Target, an alpha/beta fold superfamily hydrolase from Pseudomonadota: MNKPQPHHLVIFSHGKESGPWGGKITRLAEVASTCGCDILSVDYQGMESAEQRITTCLDSIPEISGKLILVGSSMGAYVSIEVSQQVNPAGLFLLAPALGIPGYPNPSPKAVATSISVSHGWHDELIPAQVATNWAREHNATCHLYNDDHRLLNVIDQICVEFRYFLDSLLAV

Starting nanobody, numbered sequentially along its chain: QVQLQESGGGLVQAGGSLRLSCAASGSSISNEAVGWYRQAPGKQREFVAISLKSRGAAAGSVKGRFTISRDNAKNTVYLQMNSLEPEDTAVYYCNVYRDNRNYWGQGTQVTVSA

Here is the predicted structure of the unmutated complex.
């Protein structure tokens, strides 16, 4: 039997008002693919609640033979954090995580991952940078702060460099 | 803005091959990720493959059987489907996401008989 199997898998979770192949995810998926990972970007469009998105992500995870990495932006980062509690991924790579938001099931969700990286903008008007840095410190996460806003579009090249390093470190023998 | 048209679907016996085309008009897709999805009756739409700028990637369930490619001069993305199984029966859609909008084609039916 020579059926290909997912080995290392990166799962992307997009934000509330974006889609599975927006600019940031497309850039990060290119990095993951170049590193030899399989990729899956879950389509959450039309799903209003974080709970629904968490369930959808969990139902989307296939059996794999290697390491699982979860990548999420904003609401998708929140989803990735919550999913991590059930799947214990090797890596959690978060962009502008939606923390401290009223109406989310858990304003300060606990992550479970071997390595955690947070990228956040100093000028994020939705999620104050202090919220992200406090969360990162509590989780012993690497935290990268950029001169950018919530969307992190001006620094995507730099984030891709950090993501490549993150993956190389996790996938090394 | 961009309009997508799938073609190449049809009826094929298990083990056979089909090549789907997604032709874009209205604007260039050379710098865009172009995806293939499929939806069987009564099921949710599922990811099949994505053509990124530098390479393609396929879902694990079809990896090794399906290959995605693009011809930027023709503004077209292709899905080569080999070793087809009855479980591959679905309507296949191509998609471009840009400027916070999804652009979907109308779909092309693929039917794989046992």

The site on the target spanned a loop from Glu17 to Gly22, a helical face from Thr26 to Thr34, strand residues Asp38 to Leu40, and nearby Asp43 and Gln45. All structures and binding outcomes here were computed, and none was measured. Each variant was built on, and compared with, the best design so far: the incumbent.

The first variant, p.Ala57Val, changed a CDR2 alanine resting against target Ile39. Under this mutation, predicted affinity went up, and it was kept. Valine maintained the contact, probably giving isoleucine more nonpolar surface to meet. Elsewhere, binder Leu52 reached target Trp21, and binder Asn100 hydrogen-bonded to the target's Glu17 backbone.

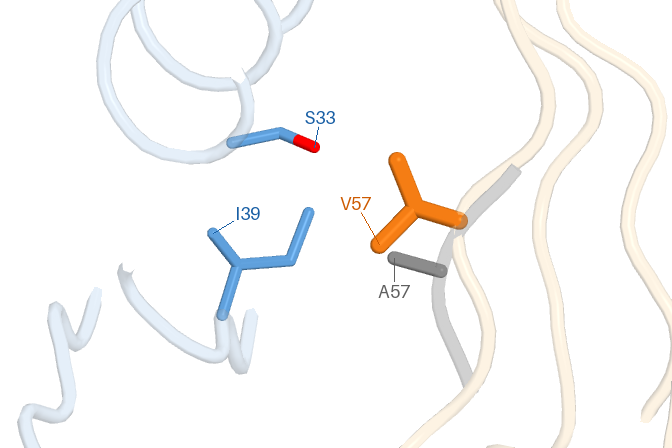
p.Ala57Val beside target Ser33 and Ile39, with the old side chain gray, the new one orange and target residues blue. These views use one predicted model apiece and draw its polar contacts as dashes; the text goes by what most predictions agree on, which may be fewer bonds.

In p.Glu32Asp/p.Ser54Arg, the CDR1 glutamate had no stable partner, while the CDR2 serine hydrogen-bonded to target Glu30. With these mutations, the modelled complex seemed far more tightly bound, and both were carried forward. Asp32 stayed unengaged. Arg54 kept a backbone bond to Glu30 and added packing and a salt bridge, despite the like charge of target Arg27 nearby. That pairing plausibly drove the gain, though it was never tested alone.

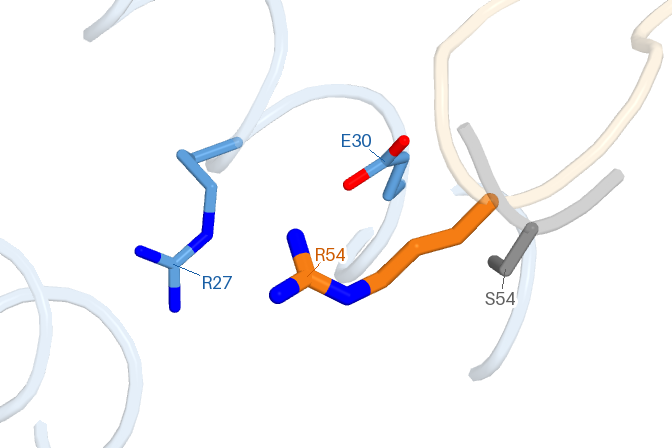
p.Ser54Arg with target Arg27 and Glu30.

Next, p.Asn100His replaced the CDR3 asparagine that bonded to the target's Glu17 backbone and lay against Ser18. For this variant, we expected much weaker binding than the incumbent's. Histidine preserved the bond but left Ser18, and binder Arg54 lost its packing and salt bridge with target Glu30. The bulkier ring may have nudged the whole interface.

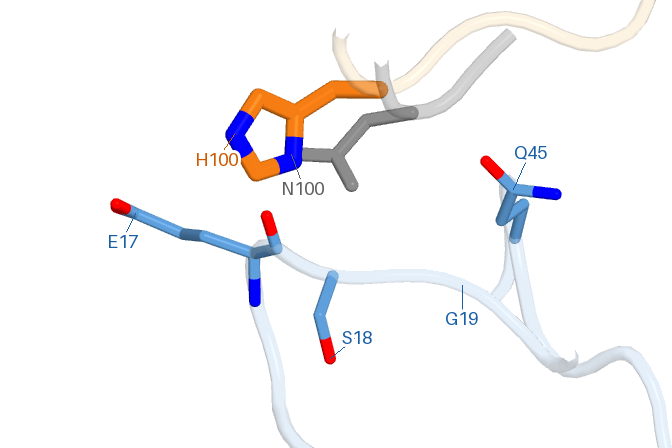
p.Asn100His with target Glu17, Ser18, Gly19 and Gln45.

The variant p.Ile50Tyr/p.Val57Asn/p.Tyr97Asn altered three contacts. Ile50 touched target Trp21, Val57 touched Ile39, and CDR3's Tyr97 covered Gly19, Pro20 and Trp21 while bonding to the Gly19 backbone. Its predicted affinity trailed the incumbent's by a wide margin. No reliable binding arrangement emerged. Losing nonpolar packing at two positions and enlarging a third could each have contributed.

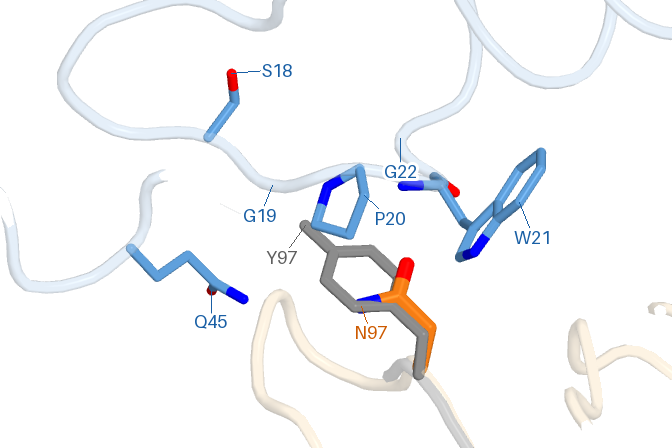
p.Tyr97Asn, overlaid on the earlier pose, with target Ser18 to Gly22 and Gln45.

In p.Ala33Pro/p.Lys53Leu/p.Arg55Val, CDR1's Ala33 lay against target Trp21 and Lys53 bonded through its backbone to Glu30. Arg55 touched target Glu30 and Ser33 and hydrogen-bonded to Ser33 and Thr34. Under these mutations, predicted affinity held steady, so the incumbent stayed. Pro33 and Leu53 preserved their predecessors' contacts, while Val55 retained only Glu30. Gains and losses may have cancelled.

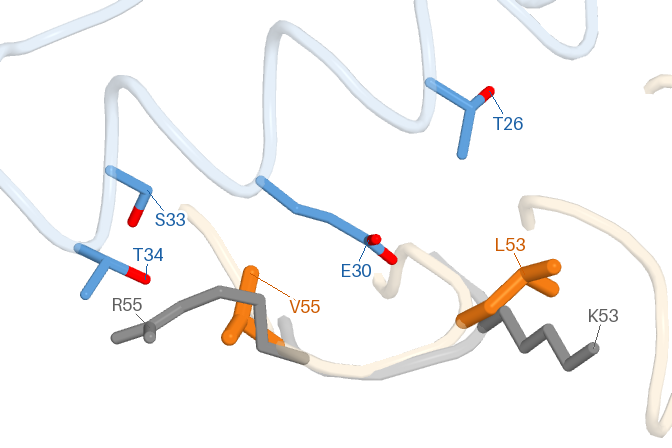
p.Arg55Val and p.Lys53Leu with target Thr26, Glu30, Ser33 and Thr34.

Then p.Ala33Pro was tried alone, again replacing the alanine against target Trp21. With it, the modelled complex seemed more tightly bound, and it became the incumbent. The contact partner was unchanged, but proline may have fitted the indole better or stiffened CDR1. By implication, its two companions in the previous variant had together offset this benefit.

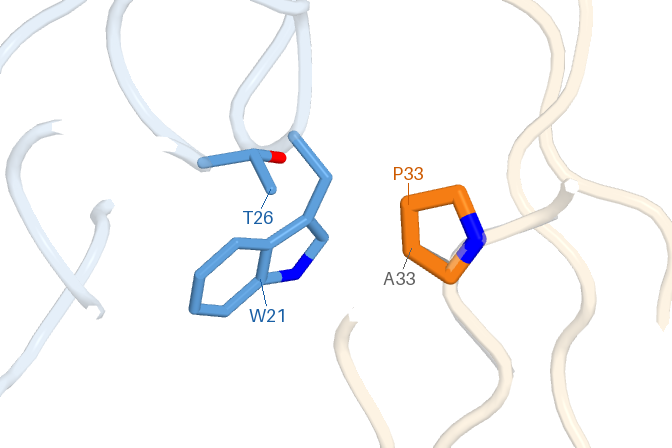
p.Ala33Pro with target Trp21 and Thr26.

The variant p.Pro33Gly/p.Lys53Asp/p.Asn100Ser changed that proline, the lysine bonded to target Glu30, and the asparagine contacting target Glu17, Ser18 and Gln45. We expected it to bind far more weakly than the incumbent. The pose shifted: Gly33 left Trp21 and only grazed target Thr26, Ser100 had no lasting contact, and binder Tyr37 lost its bond to Trp21. Asp53 kept the backbone bond but brought negative charge near Glu30. Any of the three could have been responsible.

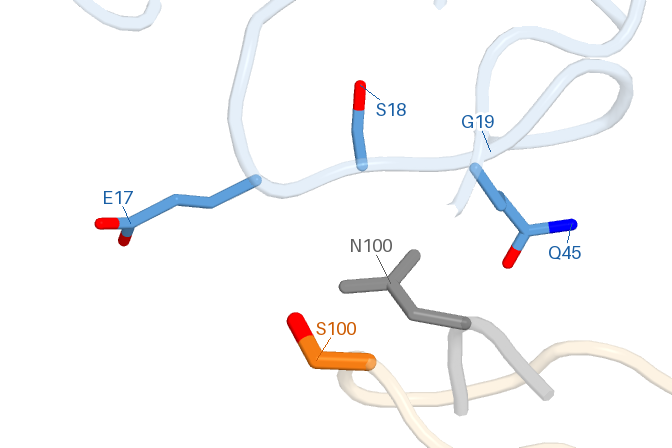
p.Asn100Ser with target Glu17, Ser18, Gly19 and Gln45.

With p.Tyr97Met, only the tyrosine covering target Gly19 to Trp21 was changed. The predicted affinity fell far short of the incumbent's. The nanobody docked differently, placing methionine against target Gly22, Gly23 and Thr26. A flexible hydrophobic chain apparently could not replace a flat ring with a hydrogen-bonding tip.

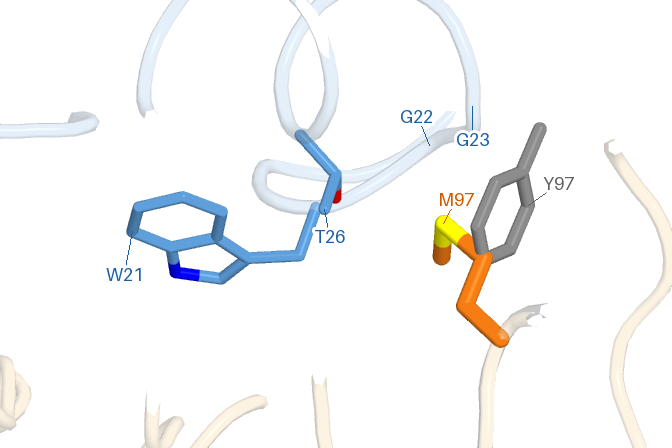
p.Tyr97Met, with the old binder overlaid on the new pose, beside target Trp21, Gly22, Gly23 and Thr26.

In p.Lys53Leu/p.Arg55Leu/p.Asn102Ala, the lysine contacted target Glu30, the arginine Glu30 and Ser33, and the CDR3 asparagine hydrogen-bonded to target Asp43 and Gln45. Under these mutations, predicted affinity dropped sharply. Leu53 kept its backbone bond and added target Thr26, Leu55 touched only Glu30, and Ala102 engaged nothing consistently. The lost asparagine bonds were the likeliest cause, since similar changes at 53 and 55 had cost less before, but this was not isolated.

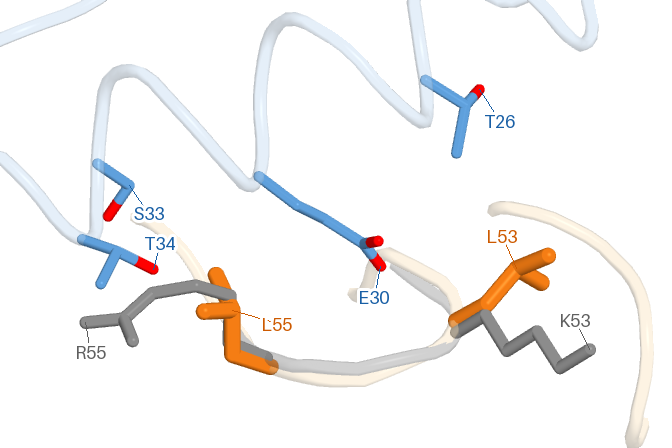
p.Arg55Leu and p.Lys53Leu with target Thr26, Glu30, Ser33 and Thr34.

The variant p.Val34Ala/p.Arg55Leu/p.Ala58Pro combined the same replacement of the arginine on target Glu30 and Ser33 with mutations at two positions lacking stable contacts. With these, the modelled complex seemed more tightly bound, and all three were kept. Leu55 touched Glu30, Ala34 and Pro58 stayed unengaged, and framework Phe47 gained contact with target Trp21. Arginine's hydrogen bond was evidently dispensable here. The gain may have reflected loop shape, but no single mutation could be credited.

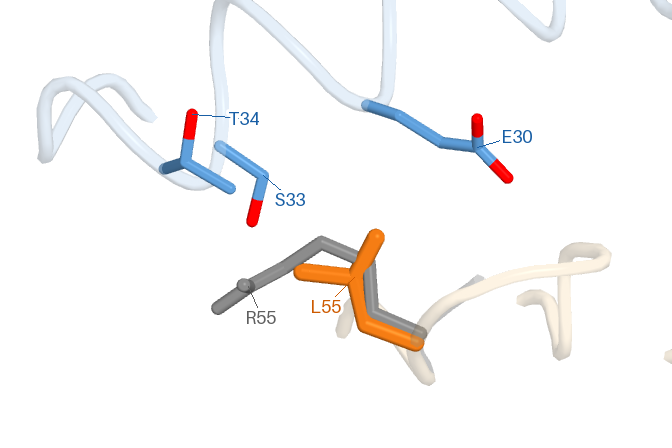
p.Arg55Leu with target Glu30, Ser33 and Thr34.

Next, p.Leu55Ile swapped the leucine lying against target Glu30 for its isomer. For this variant, we expected binding on par with the incumbent's, and leucine stayed. Isoleucine made the same contact, suggesting that branching mattered little here.

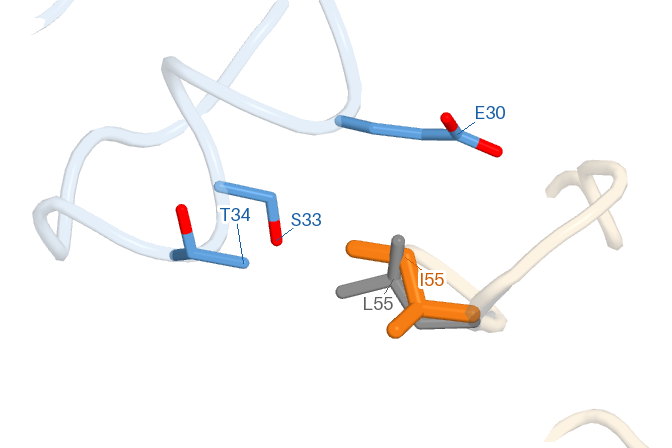
p.Leu55Ile with target Glu30, Ser33 and Thr34.

In p.Pro33Asn/p.Leu52Phe, the proline rested on target Trp21, and the CDR2 leucine sat among target Trp21, Thr26 and Glu30. The pair's predicted affinity lagged far behind the incumbent's. Asn33 bonded to the target's Trp21 backbone and Thr26, and Phe52 additionally reached Ala29 and Ile39. However, binder Lys53 and Arg54 lost their backbone bonds to Glu30. The larger ring may have pried CDR2 off the helix, although losing proline could also have mattered.

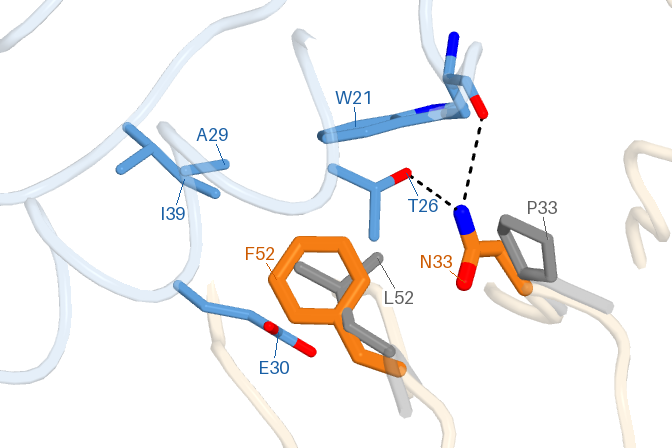
p.Leu52Phe and p.Pro33Asn with target Trp21, Thr26, Ala29, Glu30 and Ile39.

The variant p.Arg54Ser/p.Asn95Pro/p.Tyr97Phe changed the arginine paired with target Glu30, a CDR3 asparagine brushing Trp21, and the tyrosine bonded to Gly19. Under these mutations, predicted affinity fell steeply. Ser54 and Pro95 had no persistent contacts. Phe97 still covered target Pro20 and Trp21 but, lacking a hydroxyl, made no bond to Gly19. Binder Lys53 and Asn100 also lost their hydrogen bonds, so the damage was probably shared between CDR2 and CDR3.

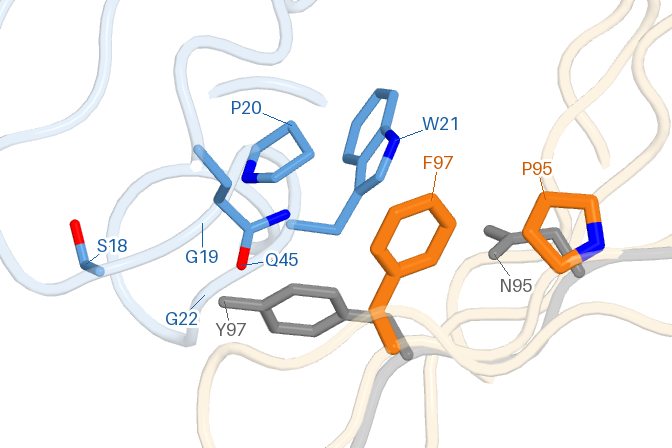
p.Tyr97Phe and p.Asn95Pro with target Ser18 to Gly22 and Gln45.

In p.Leu55Tyr/p.Tyr97Glu, the leucine touched target Glu30 and the tyrosine covered Gly19 to Trp21. With both replaced, the modelled complex seemed far more loosely bound. The pose was too uncertain to assign contacts. A carboxylate likely suited the Pro20 and Trp21 surface poorly, leaving the effect of Tyr55 unresolved.

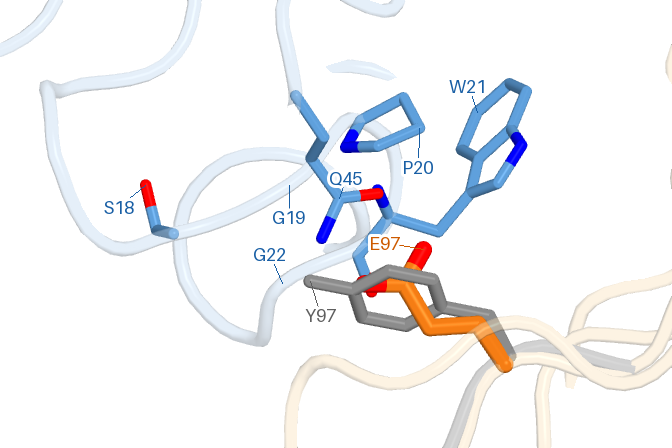
p.Tyr97Glu, overlaid on the earlier pose, with target Ser18 to Gly22 and Gln45.

The mutation p.Tyr97Gln put an uncharged amide in place of that same ring on target Gly19 to Trp21. We expected much weaker binding than the incumbent's. Again no dependable pose was found, suggesting that hydrogen-bonding capacity without the ring was insufficient.

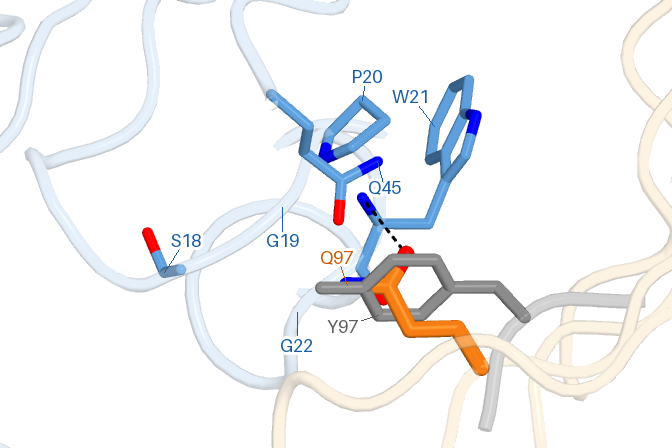
p.Tyr97Gln with target Ser18 to Gly22 and Gln45.

The best design was therefore p.Glu32Asp/p.Ala33Pro/p.Val34Ala/p.Ser54Arg/p.Arg55Leu/p.Ala57Val/p.Ala58Pro, with a confidently modelled interface and far stronger predicted binding than the start.

Its sequence: QVQLQESGGGLVQAGGSLRLSCAASGSSISNDPAGWYRQAPGKQREFVAISLKRLGVPAGSVKGRFTISRDNAKNTVYLQMNSLEPEDTAVYYCNVYRDNRNYWGQGTQVTVSA

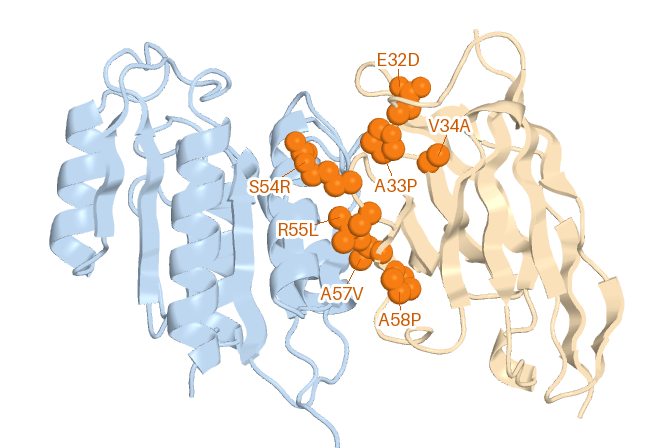
The final complex, with the target pale blue, the binder pale orange and side chains differing from the start as orange spheres.

The predictions favored enclosing target Trp21 with binder Pro33, Phe47, Ile50, Leu52 and Tyr97, plus a hydrogen bond from Tyr37. Position 97 had the best-supported requirement, apparently a ring that could also bond to target Gly19. Along the target helix, the models favored arginine at 54 and intact CDR2 backbone bonds to Glu30, with leucine or isoleucine at 55. Valine at 57 suited target Ile39, and binder Lys63 paired with Asp38. Asparagines at 100 and 102 served the polar patch of target Glu17, Asp43 and Gln45. The predictions argued against replacing Tyr97 or putting histidine at 100 and, less directly, against enlarging Leu52 or removing Asn102's amide.